Substitutions in a minibinder against a glycosyl hydrolase family 32 protein

The target is a glycosyl hydrolase family 32 N-terminal domain-containing protein from Bacillota, modelled with this sequence: MQNLKKARDYVSQHHVASDTRPRFHVSPPVGWLNDPNGLSEFQGKVHLFYQYHPYDIKWGPMHWGHQVTEDMVVWKDLPVALAPDQWYDQEGCFSGSAVEHEGKHYLIYTGVRKQENSSGQIEVVQDQCLAVGDGVDYKKVNTNPVLTGNLLPDGFSREHFRDPKKLIEPILGLD

The starting binder, and initial lead, has 69 residues: SELKRKIQNLADFIERTGRLIDRLENKLKNEGLSERDARRTRRRIRRNLRRIMRRFGNLVILIEEFKAQ

Predicted starting complex, target first:
Amino acid sequence: MQNLKKARDYVSQHHVASDTRPRFHVSPPVGWLNDPNGLSEFQGKVHLFYQYHPYDIKWGPMHWGHQVTEDMVVWKDLPVALAPDQWYDQEGCFSGSAVEHEGKHYLIYTGVRKQENSSGQIEVVQDQCLAVGDGVDYKKVNTNPVLTGNLLPDGFSREHFRDPKKLIEPILGLD
Amino acid sequence: SELKRKIQNLADFIERTGRLIDRLENKLKNEGLSERDARRTRRRIRRNLRRIMRRFGNLVILIEEFKAQ
């Protein structure tokens, strides 16, 4: 988790003032903000995750920034939740969702990587990945990527939402 | 199995809601809506995208559970 620690350390060292900003206009402590990944209620707090590149305003692989609130008015920054630190997400941790399930907080995200295809050409591959955590720290599951194929949410790709049965039928052993 | 059925039901919901979003986007594009009606339609799209994202998250979790059996 060297990349996660590196990102957390950078944010802590360079933008102390952004840790104290009121958050009714969602903005990251540093870096570039993409669309929020949604709101997730967990253990009495509302969590907001957003795509985020912490190191400067220029291009780079996306991370998940993290904020919480108890009143929907005042938002507190939490450490970066996800960093690109696995073979399947080296090009970024892209958008997804966050869900409470059986007392644990799950992050579902798109892991992006580059891969050589059968023709010797480099292609971008995007798979669905899972991390499980306690509301602050999240561990990526050993079985990632959970869903394979070049599948993206809308903004993104619509294939997840237009033909989800095609996605699940091979996994469930259905033809 | 009950888990397999839950996964199939989530996929059905996502499929139906995705088709609704497609219809609403086509409406925006092709029906010459007033500014007010276009704004209303965009809100419906955003709301349904949020519903799909929640259910897709649940789908991924249940797939992981299914694979771990």

The binder uses two helices. Helix 1 lies along a largely helical stretch of the target, from Arg158 to Leu174, which mixes basic and hydrophobic side chains. Helix 2 also covers neighbouring target strands and the loop carrying Thr143, Val146 and Leu147. All structures and binding effects described here are predicted by computation, and none is measured.

1. The mutant E25D+L62M ranks lower than the starting design. Binder Glu25 forms a salt bridge with target Arg158, whereas binder Leu62 has no stable partner. The shorter aspartate may reach the arginine less easily, but the mutant cannot be placed reliably on the target, and either substitution could be responsible.

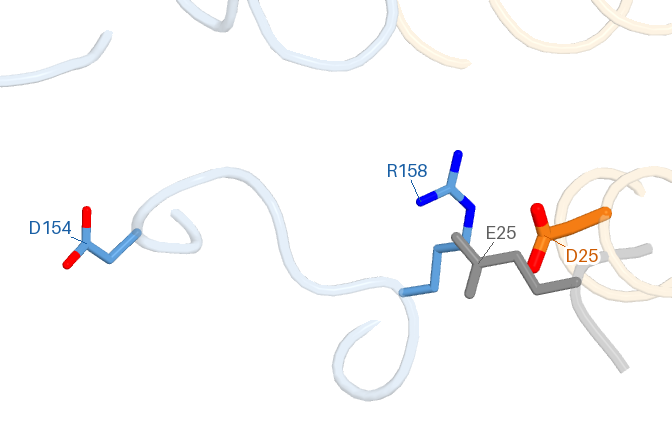
E25D is shown near target Asp154 and Arg158, with the old side chain gray, the new one orange and target residues blue. In every panel, a dashed line is a polar contact in that particular model; the description keeps to bonds found in a majority of the models.

2. M53L leaves predicted affinity about the same. On helix 2, the methionine only grazes target Gly96 and Ser97, while the leucine rests against target Pro153. This exchange of hydrophobic side chains brings no evident advantage, and the starting design remains the current lead.

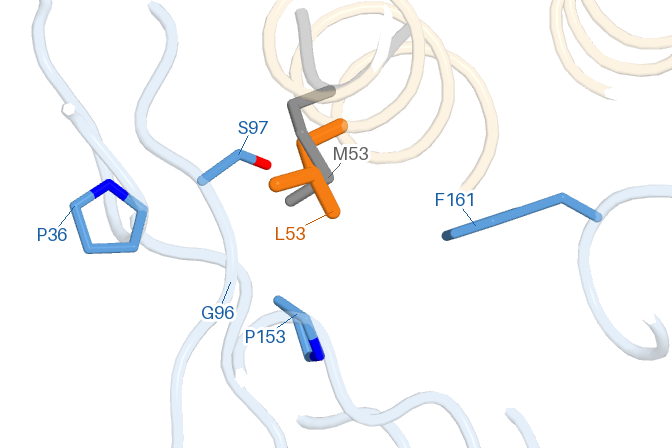
M53L is shown with target Gly96, Ser97, Pro153 and Phe161.

3. With G18S, predicted affinity rises. Gly18 in helix 1 scarcely reaches target Phe161, but serine sits against both Phe161 and Arg162. The small side chain probably fills a gap, and replacing a flexible glycine may also steady the helix. This mutant becomes the current lead.

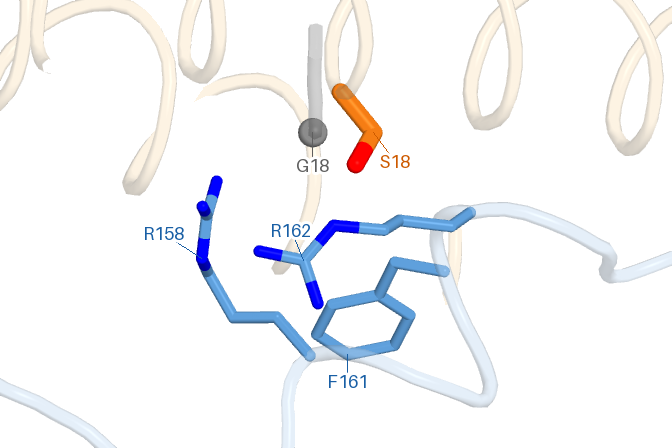
G18S is shown with target Arg158, Phe161 and Arg162.

4. L59V+I61L is predicted to bind far more weakly and is set aside. In the current lead, binder Leu59 contacts target Ile168, and binder Ile61 meets target His101, Tyr106 and Leu130. The mutant has no dependable binding arrangement to inspect. Both substitutions preserve hydrophobicity, which suggests that length or branching matters at one or both positions.

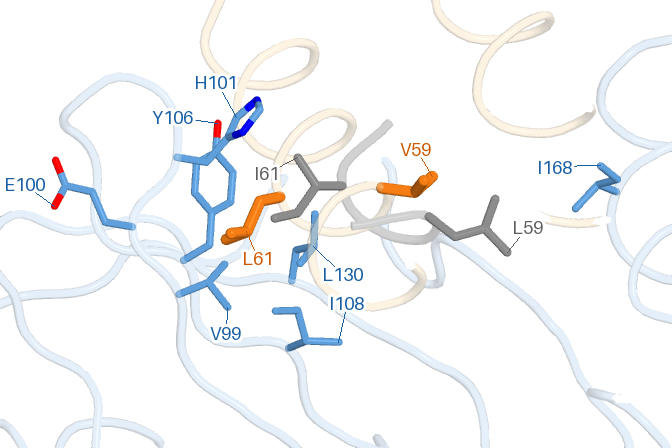
L59V+I61L is overlaid on the earlier design's pose, near target His101, Tyr106, Leu130 and Ile168.

5. The predicted effect of I63L+E64T is neutral, so the current lead stands. At binder position 63, leucine keeps target Leu147 and Ile171 and trades Val146 for Ile168. Binder Glu64 hydrogen-bonds to target Thr143 and touches Leu130, Val141 and Val146, of which threonine retains only Leu130. The glutamate's contacts may be worth little, or the leucine may offset their loss.

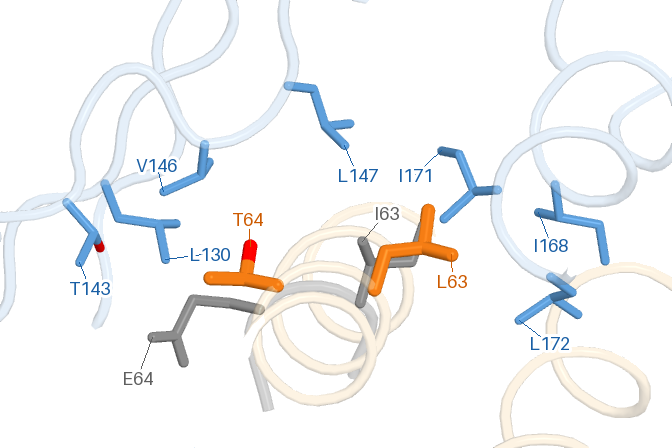
I63L+E64T is shown with target Leu130, Thr143, Val146, Leu147, Ile168 and Ile171.

6. I63V+E64A ranks higher, and both substitutions are carried forward. Binder Val63 keeps the isoleucine's contacts with target Val146, Leu147 and Ile171. Binder Ala64 touches only target Val146, giving up the hydrogen bond to Thr143. Contacts alone do not explain the gain. Alanine may help by favoring the helix and removing a charge from hydrophobic surroundings, but its contribution cannot be separated from the valine's.

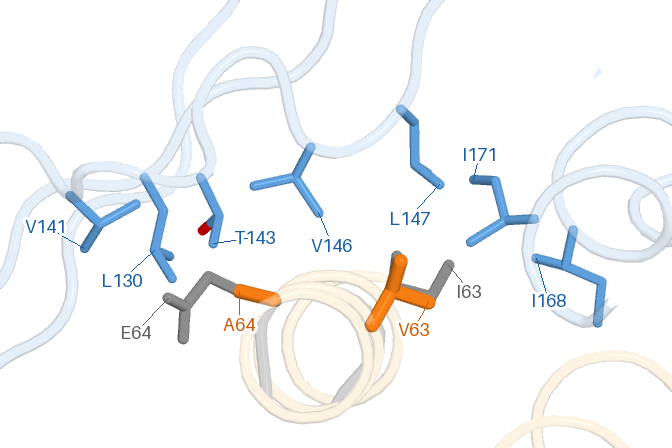
I63V+E64A is shown with target Thr143, Val146, Leu147 and Ile171.

7. With K67H, predicted affinity falls sharply. Lys67, near the end of helix 2, lies against target Thr143 and Ile171 and hydrogen-bonds to the backbone of Pro145 and Val146. Histidine is shorter and mostly uncharged, so it probably cannot serve those carbonyl groups, although the mutant's placement is too uncertain to show this. The lysine stays.

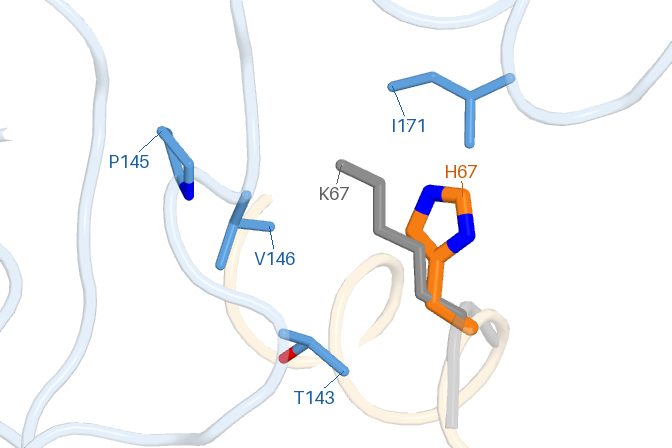
K67H is overlaid on the earlier design's pose, near target Thr143, Pro145, Val146 and Ile171.

8. A11L+R50Y has a negative predicted effect and is dropped. Binder Ala11 nestles against target Pro164 and Ile168, and leucine adds Lys165. However, binder Ile7, Ile14 and Glu15 each lose a contact while other contacts form, suggesting that the extra bulk shifts helix 1. Binder position 50 goes from no lasting contact to brushing target Asn34, and its share in the result is unknown.

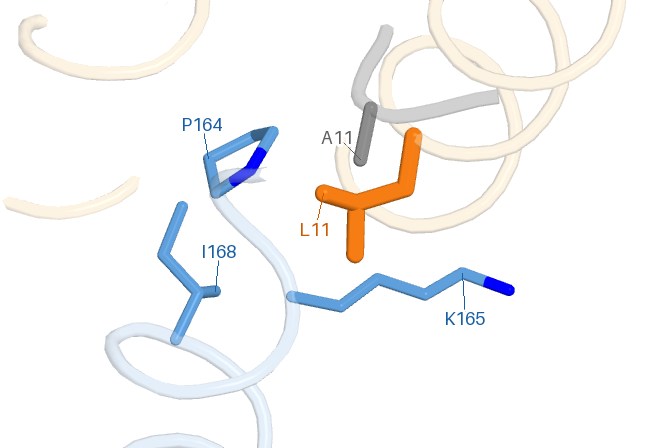
A11L is shown with target Pro164, Lys165 and Ile168.

9. F56S is predicted to bind more weakly. The ring of Phe56 on helix 2 spans target Gln128, Leu147 and Phe161, whereas serine reaches only Phe161. A small polar side chain probably leaves this mostly hydrophobic patch underfilled, so the current lead keeps its phenylalanine.

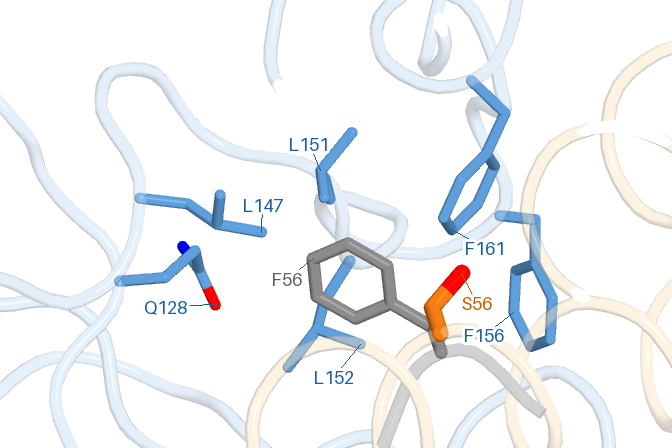
F56S is shown with target Gln128, Leu147, Phe156 and Phe161.

10. The predicted effect of G57Q is positive. Binder Gly57 hardly meets target Ile108, while glutamine extends across the target's strands, lying against Val99 and Ile108 and hydrogen-bonding to Ser97. Its methylene groups and amide tip appear well matched to this mixed surface, and it favors a helix more than glycine does. Gln57 joins the current lead.

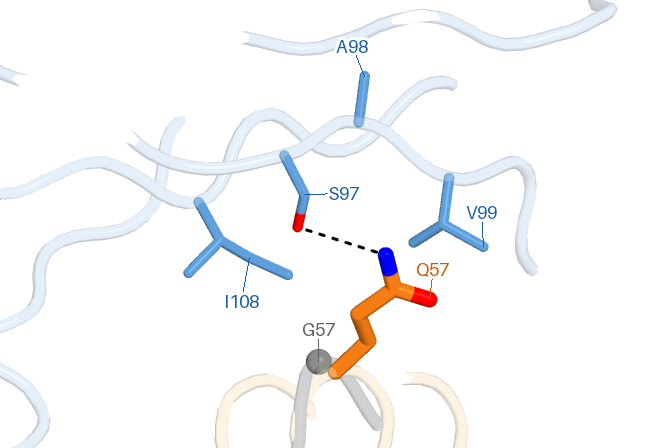
G57Q is shown with target Ser97, Ala98, Val99 and Ile108.

11. N58L+A64S is predicted to bind more tightly and becomes the current lead. Binder Asn58 only skims target His101, but leucine settles against it. Binder Ser64 keeps the alanine's contact with target Val146 and restores a hydrogen bond to Thr143, now without the glutamate's charge. Either change, or both, could account for the gain.

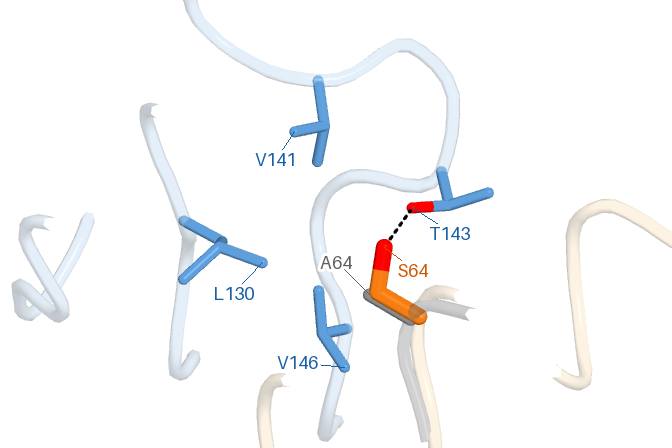
A64S is shown with target Leu130, Val141, Thr143 and Val146.

12. I61V+F66N ranks lower and is not kept. Shortening binder Ile61 to valine preserves contact with target Tyr106 but loses His101 and Leu130. Binder Phe66 covers target Ile171 and Leu172, which the polar asparagine hardly reaches. The salt bridge from binder Asp12 to target Lys165 also disappears. Reduced hydrophobic burial at either position is a plausible cause.

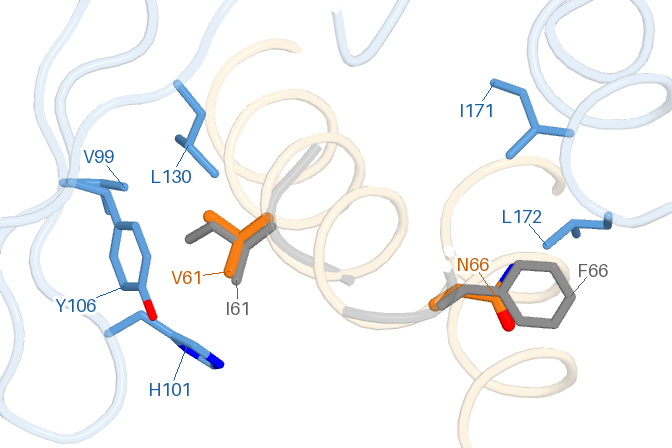
I61V+F66N is shown with target His101, Tyr106, Leu130, Ile171 and Leu172.

13. With M53A+K67I, predicted affinity falls, leaving the current lead in place. Neither methionine nor alanine at binder position 53 holds a consistent contact here. Binder Ile67 still touches target Thr143 and Ile171, but cannot make the lysine's hydrogen bonds to the target backbone. Together with K67H, this points to a role for the lysine's amino group, although M53A may contribute.

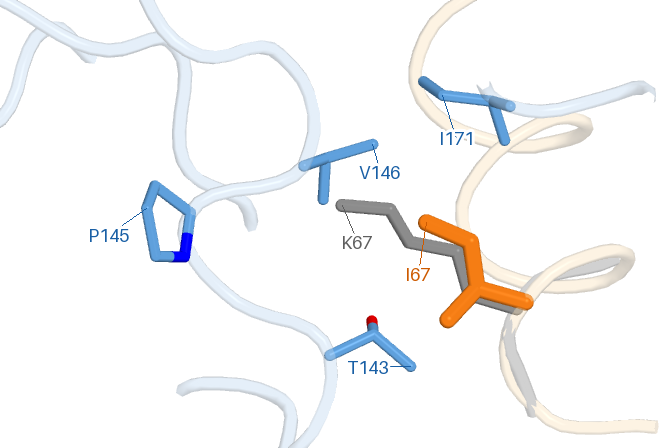
K67I is shown with target Thr143, Pro145, Val146 and Ile171.

14. A11F+I14W has a strongly negative predicted effect and is discarded. Binder Phe11 meets the same target residues as alanine, Pro164 and Ile168. Binder Trp14 keeps target Phe161 and Pro164, adding Leu167 and a hydrogen bond to the Phe161 backbone. Yet binder Lys4 loses its hydrogen bond to target Leu172, binder Asp12 its salt bridge, and binder Glu15 its contact with target Pro164. The larger rings may wedge helix 1 out of position.

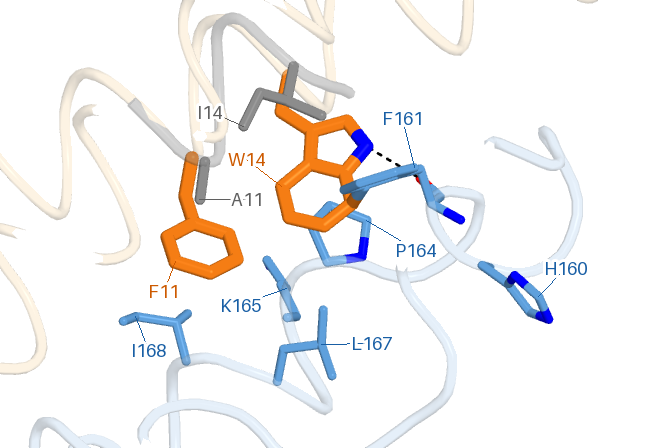
A11F+I14W is shown with target Phe161, Pro164, Lys165, Leu167 and Ile168.

15. I21V+F56W ranks about level with the current lead and is not adopted. Valine at binder position 21 largely gives up the isoleucine's contact with target Arg158. Binder Trp56 retains target Leu147 and Phe161, exchanging Gln128 and Phe156 for His160 and Leu167. This patch seems to tolerate another aromatic ring, although the two substitutions could have opposing effects.

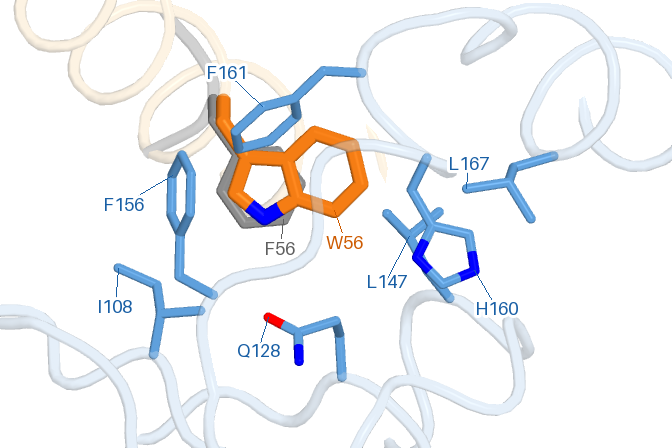
F56W is shown with target Gln128, Leu147, Phe156, His160, Phe161 and Leu167.

16. Q57W is predicted to bind more weakly, so the glutamine stays. Tryptophan still touches target Ser97, Val99 and Ile108, but the hydrogen bond to Ser97 is gone. Binder Glu15 also loses a salt bridge with target Lys165, and binder Val60 parts from target Leu130. The slimmer, polar glutamine appears to fit these strands better than a rigid ring.

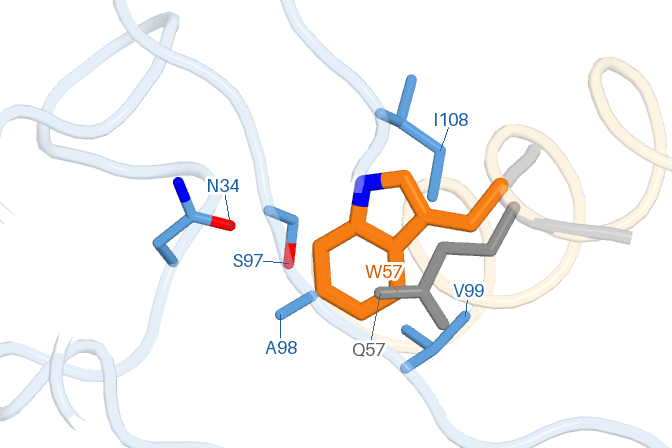
Q57W is shown with target Ser97, Val99 and Ile108.

The best design overall carries G18S+G57Q+N58L+I63V+E64S and ranks far higher than the start. Its sequence is: SELKRKIQNLADFIERTSRLIDRLENKLKNEGLSERDARRTRRRIRRNLRRIMRRFQLLVILVSEFKAQ

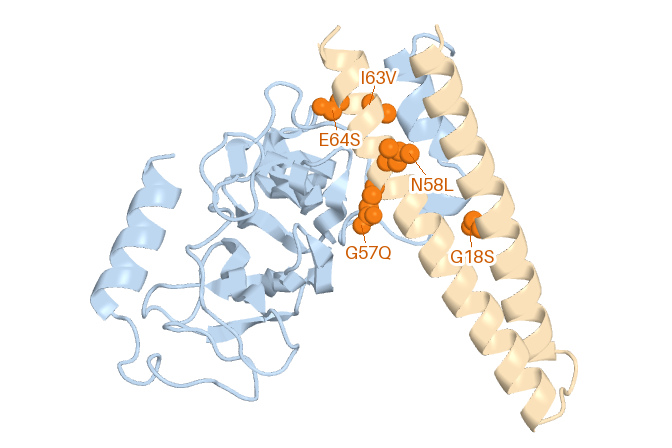
The final complex is shown with the target pale blue, the binder pale orange and side chains that differ from the start as orange spheres.

On binder helix 1, the predictions favor serine at position 18 against target Phe161, and Ala11 and Ile14 against target Pro164. Acidic binder residues complement the basic surface: Asp12 and Glu15 pair with target Lys165, and Asp22 and Glu25 with target Arg158.

On helix 2, they favor an aromatic residue at 56 within a hydrophobic surface formed by Leu58, Leu59, Val60, Ile61, Val63 and Phe66. Polar binder side chains add hydrogen bonds: Gln57 to target Ser97, Ser64 to target Thr143, and Lys67 to the target backbone at Pro145 and Val146.

Single substitutions in the binder argue against serine at 56, tryptophan at 57, histidine at 67, and glycine at 18 or 57. Paired substitutions suggest, less firmly, avoiding extra bulk at 11 and 14, shorter side chains at 25, 59 and 66, and replacements for Ile61 or Lys67.